Substitutions in a minibinder against YchF

The target was the bacterial ribosome-binding ATPase YchF.

Target sequence: MLGLISFLTAGEPEVRAWTIRRGTHAVDAAGAIHSDIRRGFIRAETVSYDHFREAGNMAKAKEKGWVRLEGKDYVVQDGDMLLFRFNV

Starting binder sequence: NPPPEYELLAIGQLGDFAVIVAEHEGRPVGIIHDSKKGEISLKVSADTLEEALEKAKERRREAETEELRAAAQLLIELIERLIAQ

The predicted pose of the binder on its target:
């Protein structure tokens, strides 16, 4: 399917993939999970696919200094692992 | 004081409820947010997921409506999944 990419989330029993259009901003990727996460969006803690594969999990990626703090307008890349920071 | 920043751990939906497990300052928080009213219907926080689970079970027993009780049950299930990993 041309024009579609996936991002990954951690913090659940297993990694989950979410389908979005190429060019989607991080705030809108949060909305693919739930409108409340979009509404309360603060930032996305982001690890690239390659770094996540090498680290094996988010905790190891944090230890390696590979977690980036991305704002609303960050354009999500295929395979990105995102941890959403939000308020309610 | 800045508003709390939560890190999303798990989320589910039941009717108008967003059922959320999050982390705040390293501590688990369970939240049932009524998306239509824009208010929190239930919140538990604890030092560990196991403690948060027990609090969620207490709140499920106290829930006054079937809808809130079902949302609390979903909260319990999300926390159990996180503990199991």

All structures, and the effect of every sequence change, were computed rather than measured.

The Glu7Trp + Ile31Leu + Leu82Asn variant, modelled with the target, was seemingly a weaker binder than the starting design, the first incumbent. Binder Glu7, on the first strand, had rested against target Leu83 and Arg85, close to the like charge of target Glu45. Binder Ile31 had touched target Val88, and binder Leu82 target Glu12. Tryptophan removed a charge but added considerable bulk. The variant could not be placed reliably, so its new contacts were unknown.

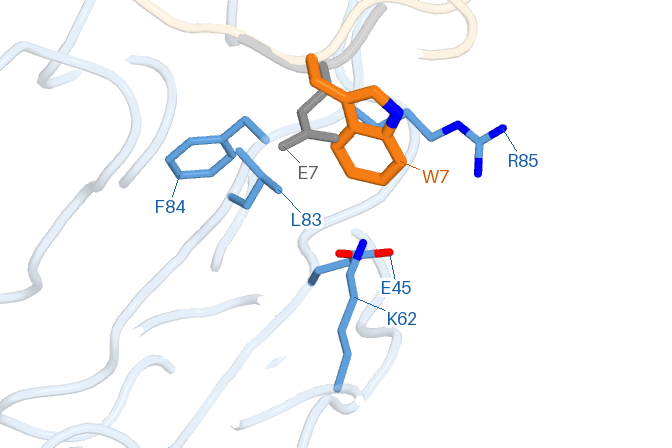
Glu7Trp near target Glu45, Leu83 and Arg85, with the old side chain gray, the new one orange and target residues blue. Each close-up shows one of several predicted models, with close polar atoms joined by dashes; the description keeps to bonds found in a majority of the models.

Per the model, binding after Glu5Gln + Ala18Ile moved sharply downward from the incumbent. Binder Glu5, in the opening loop, had formed salt bridges with target Arg43 and Arg85, which neutral glutamine cannot do. Binder Ala18, on the second strand, had sat against target His34. Either change could have been why no convincing complex emerged.

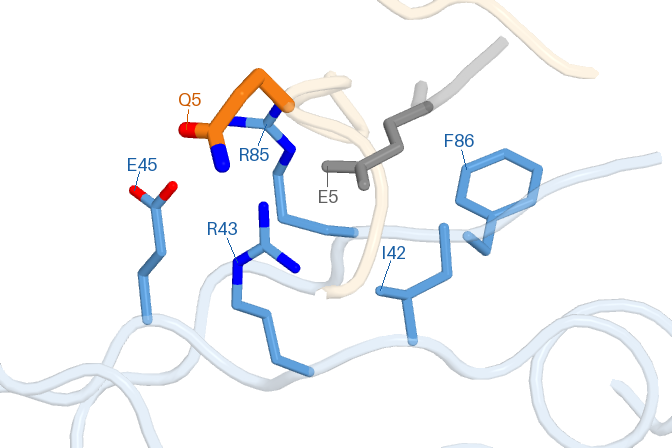
Glu5Gln, laid onto the earlier design's pose, near target Ile42, Arg43 and Arg85.

For Leu9Glu + Ile40Leu + Arg81Met, the prediction was that binding was down. Binder Leu9 had grazed target Gly11 and Glu12, binder Ile40 had leaned on target Val88, and binder Arg81 had brushed target Pro13. None of the replacements kept a steady contact. Target Glu12 also lost binder Leu82, though binder Gln85 now touched it and hydrogen-bonded to its backbone. Several small losses apparently outweighed that gain.

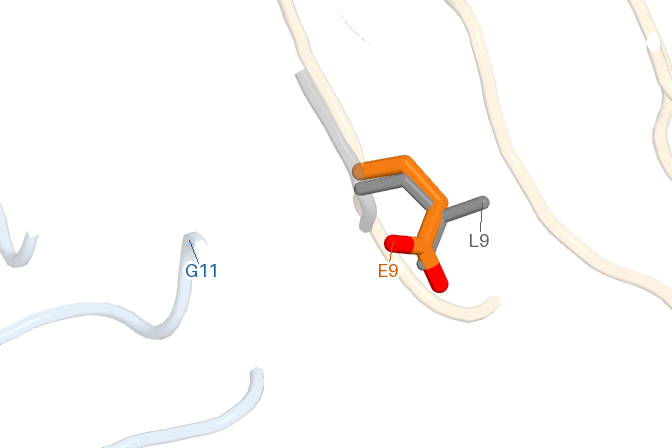
Leu9Glu beside target Gly11.

As far as predicted binding went, Glu5Phe + Leu8Ser + Gln13Arg was strongly detrimental, leaving no trustworthy pose. Binder Leu8 had nestled among target Ile33, Ile37 and Phe86 while its backbone paired with target Phe84. Small, polar serine would fill that oily patch poorly. The variant also gave up the acid at binder position 5 and replaced Gln13, which had hydrogen-bonded to target His34, so the blame could not be assigned.

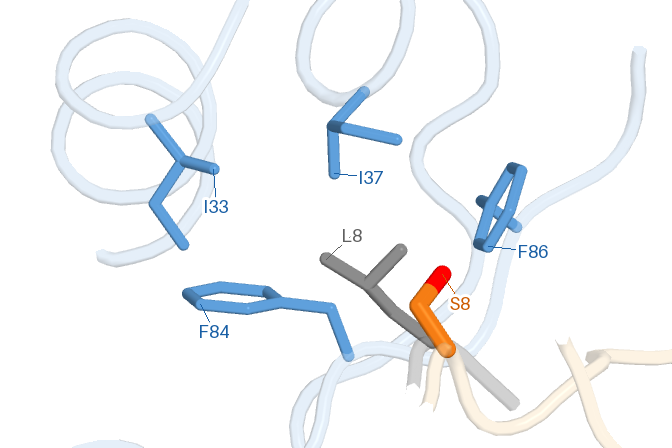
Leu8Ser, laid onto the earlier design's pose, near target Ile33, Ile37, Phe84 and Phe86.

Given Glu7Arg + Ile20Ala, the variant was expected to fall far short of the incumbent. Arginine reversed the charge at binder position 7, between an acidic and a basic target residue. Alanine removed most of binder Ile20, which had pressed on target Phe86 from the second strand. Lost hydrophobic packing was a plausible cause, but the complex was too uncertain to show it.

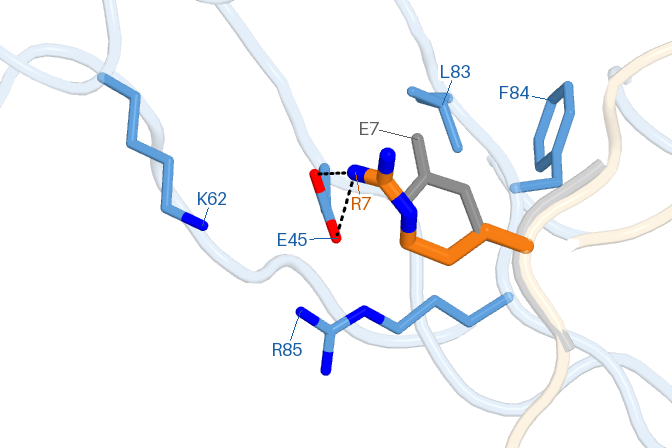
Glu7Arg near target Glu45, Leu83 and Arg85.

With Tyr6Ile + Ala18Asn + Leu82Val present, the binder's hold was predicted to loosen greatly, and no dependable pose was found. Binder Tyr6 had paired its backbone with target Phe86 and lain against both that residue and target Val88. Isoleucine suits a strand but lacks the broad ring. The other substitutions altered the binder's contact points for target His34 and Glu12, so the ring's contribution was not isolated.

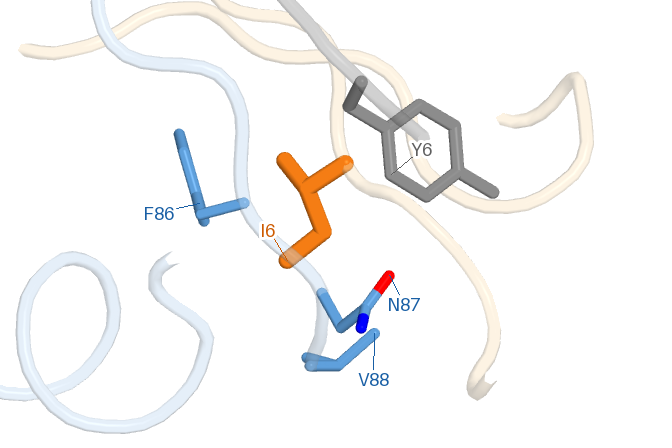
Tyr6Ile near target Phe86, Asn87 and Val88.

The Gln13Glu + Leu14Arg + Lys37Ala variant, modelled with the target, was seemingly a stronger binder. Binder Glu13 only grazed target His34, where glutamine had made a hydrogen bond, and binder positions 14 and 37 had no steady target contact before or after. Binder Glu5 gained packing against target Arg85, but the contacts did little to explain the improvement. All three substitutions were carried forward in the new incumbent.

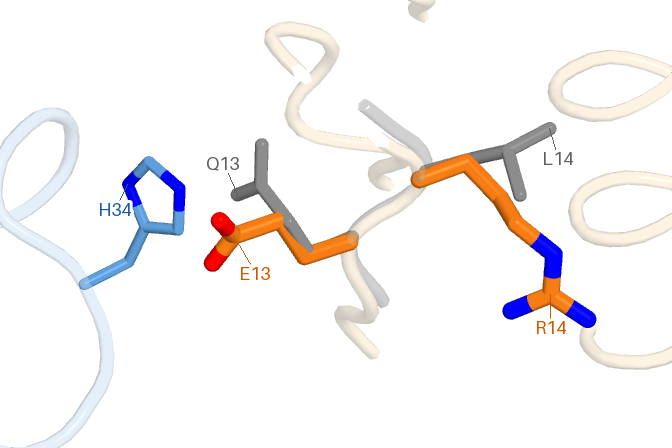
Gln13Glu and Leu14Arg, shown with target His34.

Per the model, binding after Glu7Tyr + Ile11Ala + Ala18Ile dropped far below the new incumbent, with no credible placement. In that incumbent, binder Glu7 formed a salt bridge with target Arg85, which tyrosine could not keep. Binder Ile11, on the first strand, had covered target His34 and Ile37. Alanine probably left that surface exposed, and a larger neighbour for His34 at binder position 18 did not rescue the variant.

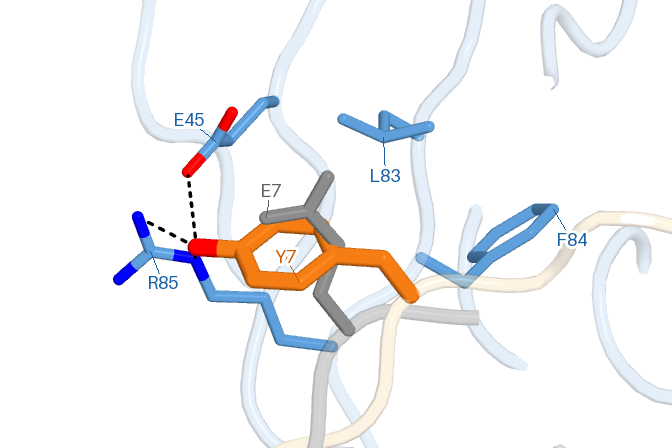
Glu7Tyr near target Glu45, Leu83 and Arg85.

The computed call for Ala18Arg + Ile40Arg was that binding was far down. Both binder strand positions had offered nonpolar surfaces, Ala18 to target His34 and Ile40 to target Val88. Long, charged arginines are costly to tuck into such contacts, though without a reliable pose this remained an inference.

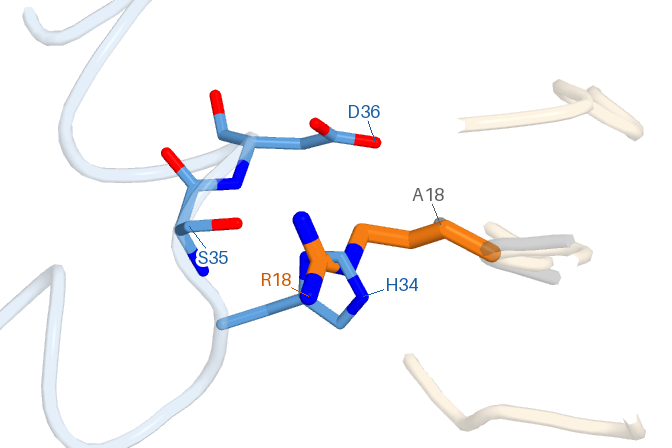
Ala18Arg, laid onto the earlier design's pose, near target His34, Ser35 and Asp36.

In terms of modelled binding, Ser35Glu + Gln85Trp was highly detrimental. Binder Ser35, in a loop, had hydrogen-bonded to target Asp36, and glutamate replaced that bond with two negative charges close together. Binder Trp85 rested on target Pro13, as glutamine had. Target His34 lost binder Ala18 but gained a hydrogen bond from binder Glu13, and binder Ile31 settled against target Val88. Repulsion at Asp36 was the likeliest explanation for the decline.

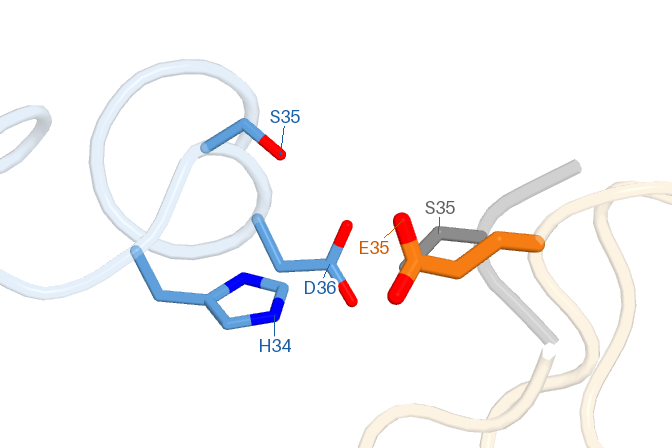
Ser35Glu near target His34, Ser35 and Asp36.

Given Ser35Lys + Arg81Leu, the variant was expected to trail the incumbent by a wide margin. Lysine might seem a natural partner for target Asp36, yet no well-defined complex formed. The site may prefer a short hydrogen-bonding group to a long side chain of either charge. However, binder Arg81, on the second helix, had been resting on target Pro13, and its replacement could also have mattered.

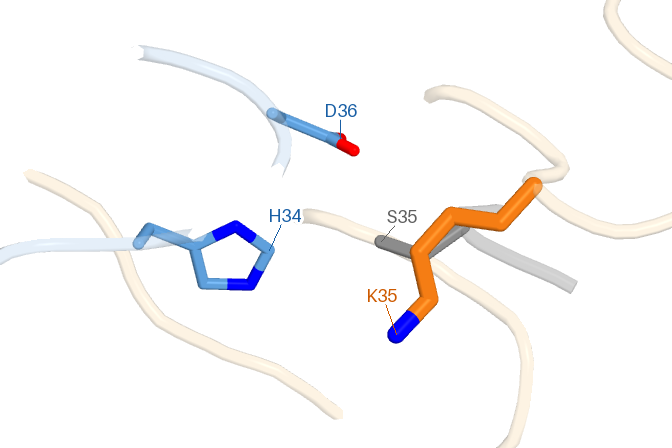
Ser35Lys near target His34 and Asp36.

Once Ala18Asp + Leu82Met was introduced, the binder's grip was predicted to slacken markedly, and its position became uncertain. Aspartate put a charge where binder Ala18 had met target His34, not far from acidic target Asp36. Binder Leu82 had only skimmed target Gly11 and Glu12, and methionine is a mild replacement, so suspicion fell more on position 18.

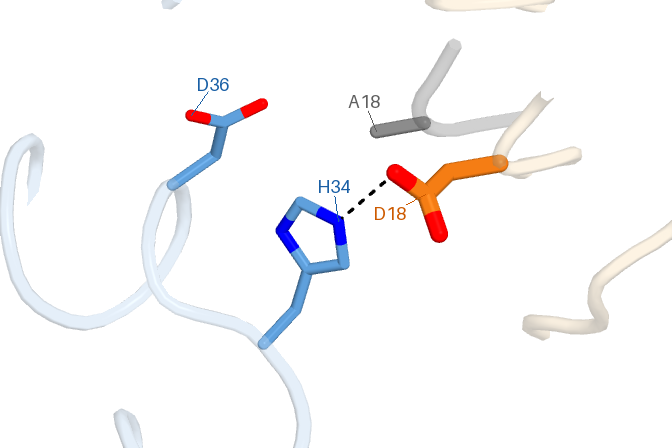
Ala18Asp near target His34 and Asp36.

The Ala18Gly + Leu82Phe variant, modelled with the target, was seemingly a much weaker binder and had no clear pose. Glycine removed the methyl group that had touched target His34, and it tends to destabilize strands. Phenylalanine added bulk beside the target's Gly11 to Pro13 loop. With larger, polar and smaller replacements all faring badly, binder Ala18 looked like a close fit, although it had never been changed alone.

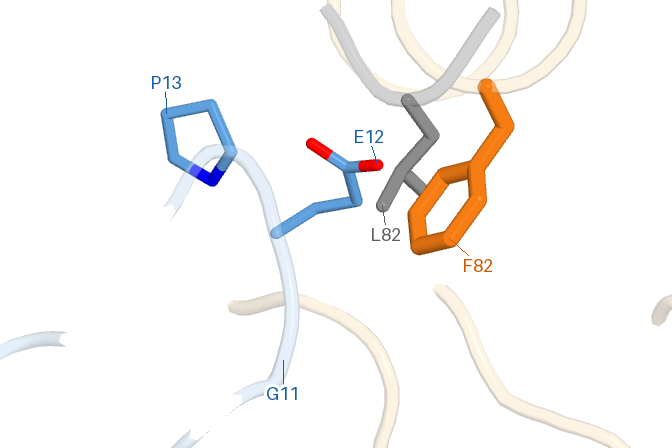
Leu82Phe near target Gly11, Glu12 and Pro13.

Per the model, Glu7Tyr + Leu8Gln sent binding steeply downward, with no dependable arrangement of the two chains. Tyrosine again removed the salt bridge to target Arg85. Glutamine is near leucine in size, but it would bring a polar amide to target Ile33, Ile37 and Phe86. Together with the serine variant, this suggested that binder position 8 needed to be hydrophobic.

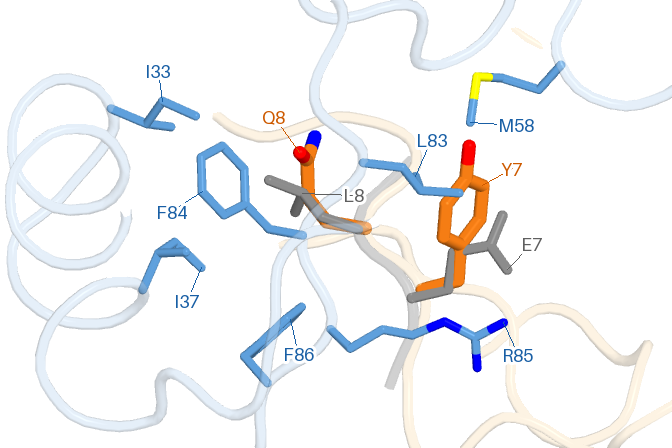
Glu7Tyr + Leu8Gln, laid onto the earlier design's pose, near target Ile33, Ile37, Leu83, Arg85 and Phe86.

For Ile31Tyr + Arg81Ala, the forecast was that binding was well down. Binder Ile31, on the third strand, had only lightly touched target Val88, and tyrosine may have been too large there. Alanine would hardly reach target Pro13 as binder Arg81 had. The complex was poorly defined, and these modest earlier contacts did not explain so large a loss.

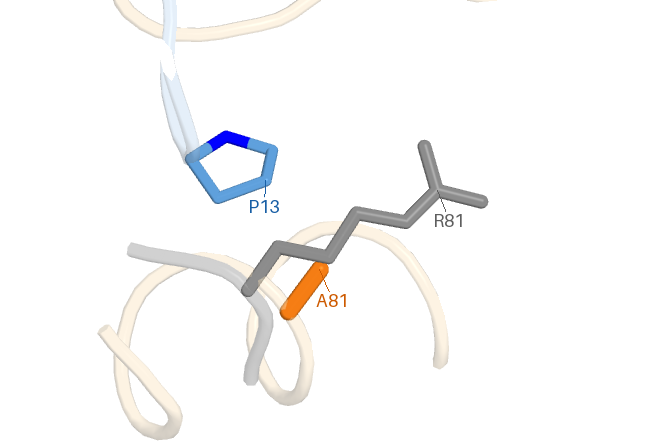
Arg81Ala beside target Pro13.

As far as predicted binding went, Pro4Glu + Glu7Arg was beneficial. Binder Glu4 grazed target Phe86 and Asn87, just as proline had. Binder Arg7 still rested on target Leu83 and Arg85, but traded the salt bridge with Arg85 for one with target Glu45, accepting a like charge nearby. Binder Ala22 also came against target Phe86. The new bridge was a plausible source of the gain, though Glu4 might have contributed. The result pointed to Ile20Ala as the likely liability in the earlier Glu7Arg variant. Both substitutions entered the new incumbent.

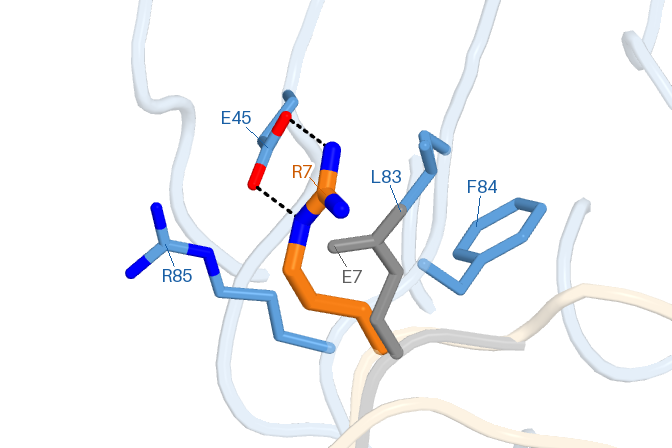
Glu7Arg with target Glu45, Leu83, Phe84 and Arg85.

Given Arg7Tyr + Gly30Ala, the variant was expected to fall well short of that incumbent. Binder Tyr7 lay against target Glu45, Leu83 and Arg85, but offered Glu45 a hydrogen bond in place of a salt bridge. Binder position 30 had no steady target contact in either form. Binder Leu8 gained target Ile33, while binder Ala22 left target Phe86 and binder Arg81 lost a salt bridge with target Glu12. Charge pairing seemed to matter more than added packing, although an effect of Ala30 on the fold could not be excluded.

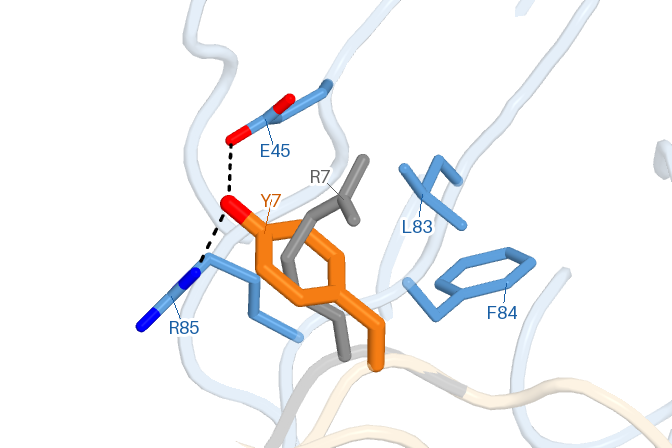
Arg7Tyr near target Glu45, Leu83 and Arg85.

With Glu4Asp + Glu5Asn + Arg81Gln present, the binder's hold was predicted to loosen considerably. Binder position 4 gained a backbone hydrogen bond with target Asn87. Binder Asn5 still touched target Ile42 and Arg85 but lost the salt bridge to the latter, and binder Gln81 no longer held target Glu12. The bridge from binder Arg7 to target Glu45 also disappeared. The added hydrogen bond apparently could not offset the lost charge pairs.

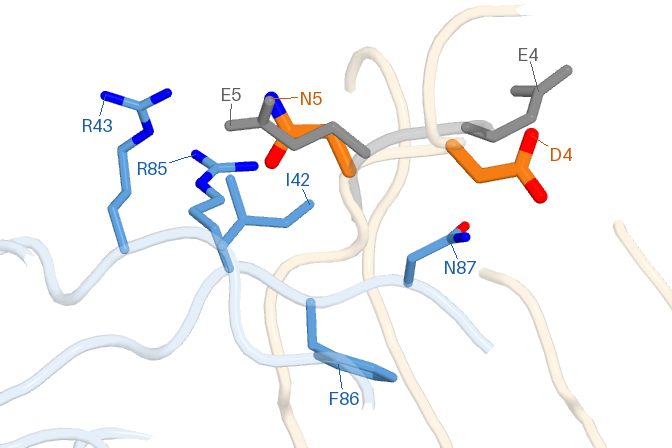
Glu5Asn and Glu4Asp near target Ile42, Arg43, Arg85, Phe86 and Asn87.

The best design overall carried Pro4Glu + Glu7Arg + Gln13Glu + Leu14Arg + Lys37Ala. It was predicted to bind far better than the starting design, with a confidently modelled interface.

Final binder sequence: NPPEEYRLLAIGERGDFAVIVAEHEGRPVGIIHDSKAGEISLKVSADTLEEALEKAKERRREAETEELRAAAQLLIELIERLIAQ

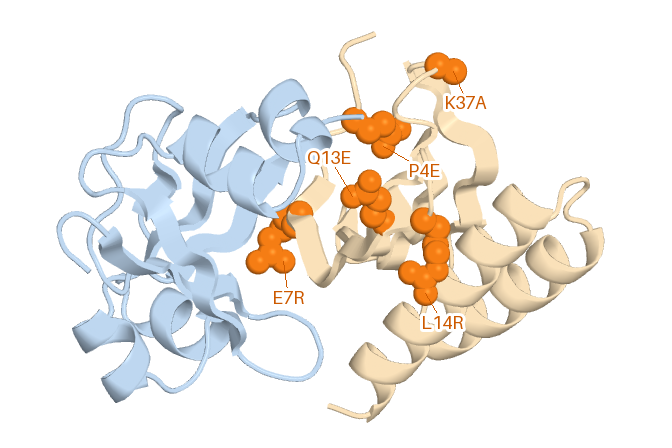
The whole final complex, with the target pale blue, the binder pale orange and the side chains that differ from the start as orange spheres.

Against this target, the predictions favor a binder strand that pairs with the backbone of target Phe84 and Phe86, here through Leu8 and Tyr6. They favor nonpolar side chains around that pairing: binder Tyr6, Leu8, Ile20 and Ala22 on target Phe86, Leu8 and Ile11 on target Ile37, and Ile31 and Ile40 on target Val88. Target His34 appears best met by binder Ile11 and a small alanine at position 18, and target Asp36 by hydrogen bonds from binder His33 and Ser35.

The favored charges are an acid at binder position 5 for target Arg85, and arginines at 7 and 81 for target Glu45 and Glu12. The predictions argue against polar or shortened side chains in the hydrophobic patch, aromatic rings at position 7, long charged residues at 35, and neutralizing the salt bridges. Because every variant combined substitutions, these preferences rest on recurring patterns, and no single residue's effect was measured or isolated.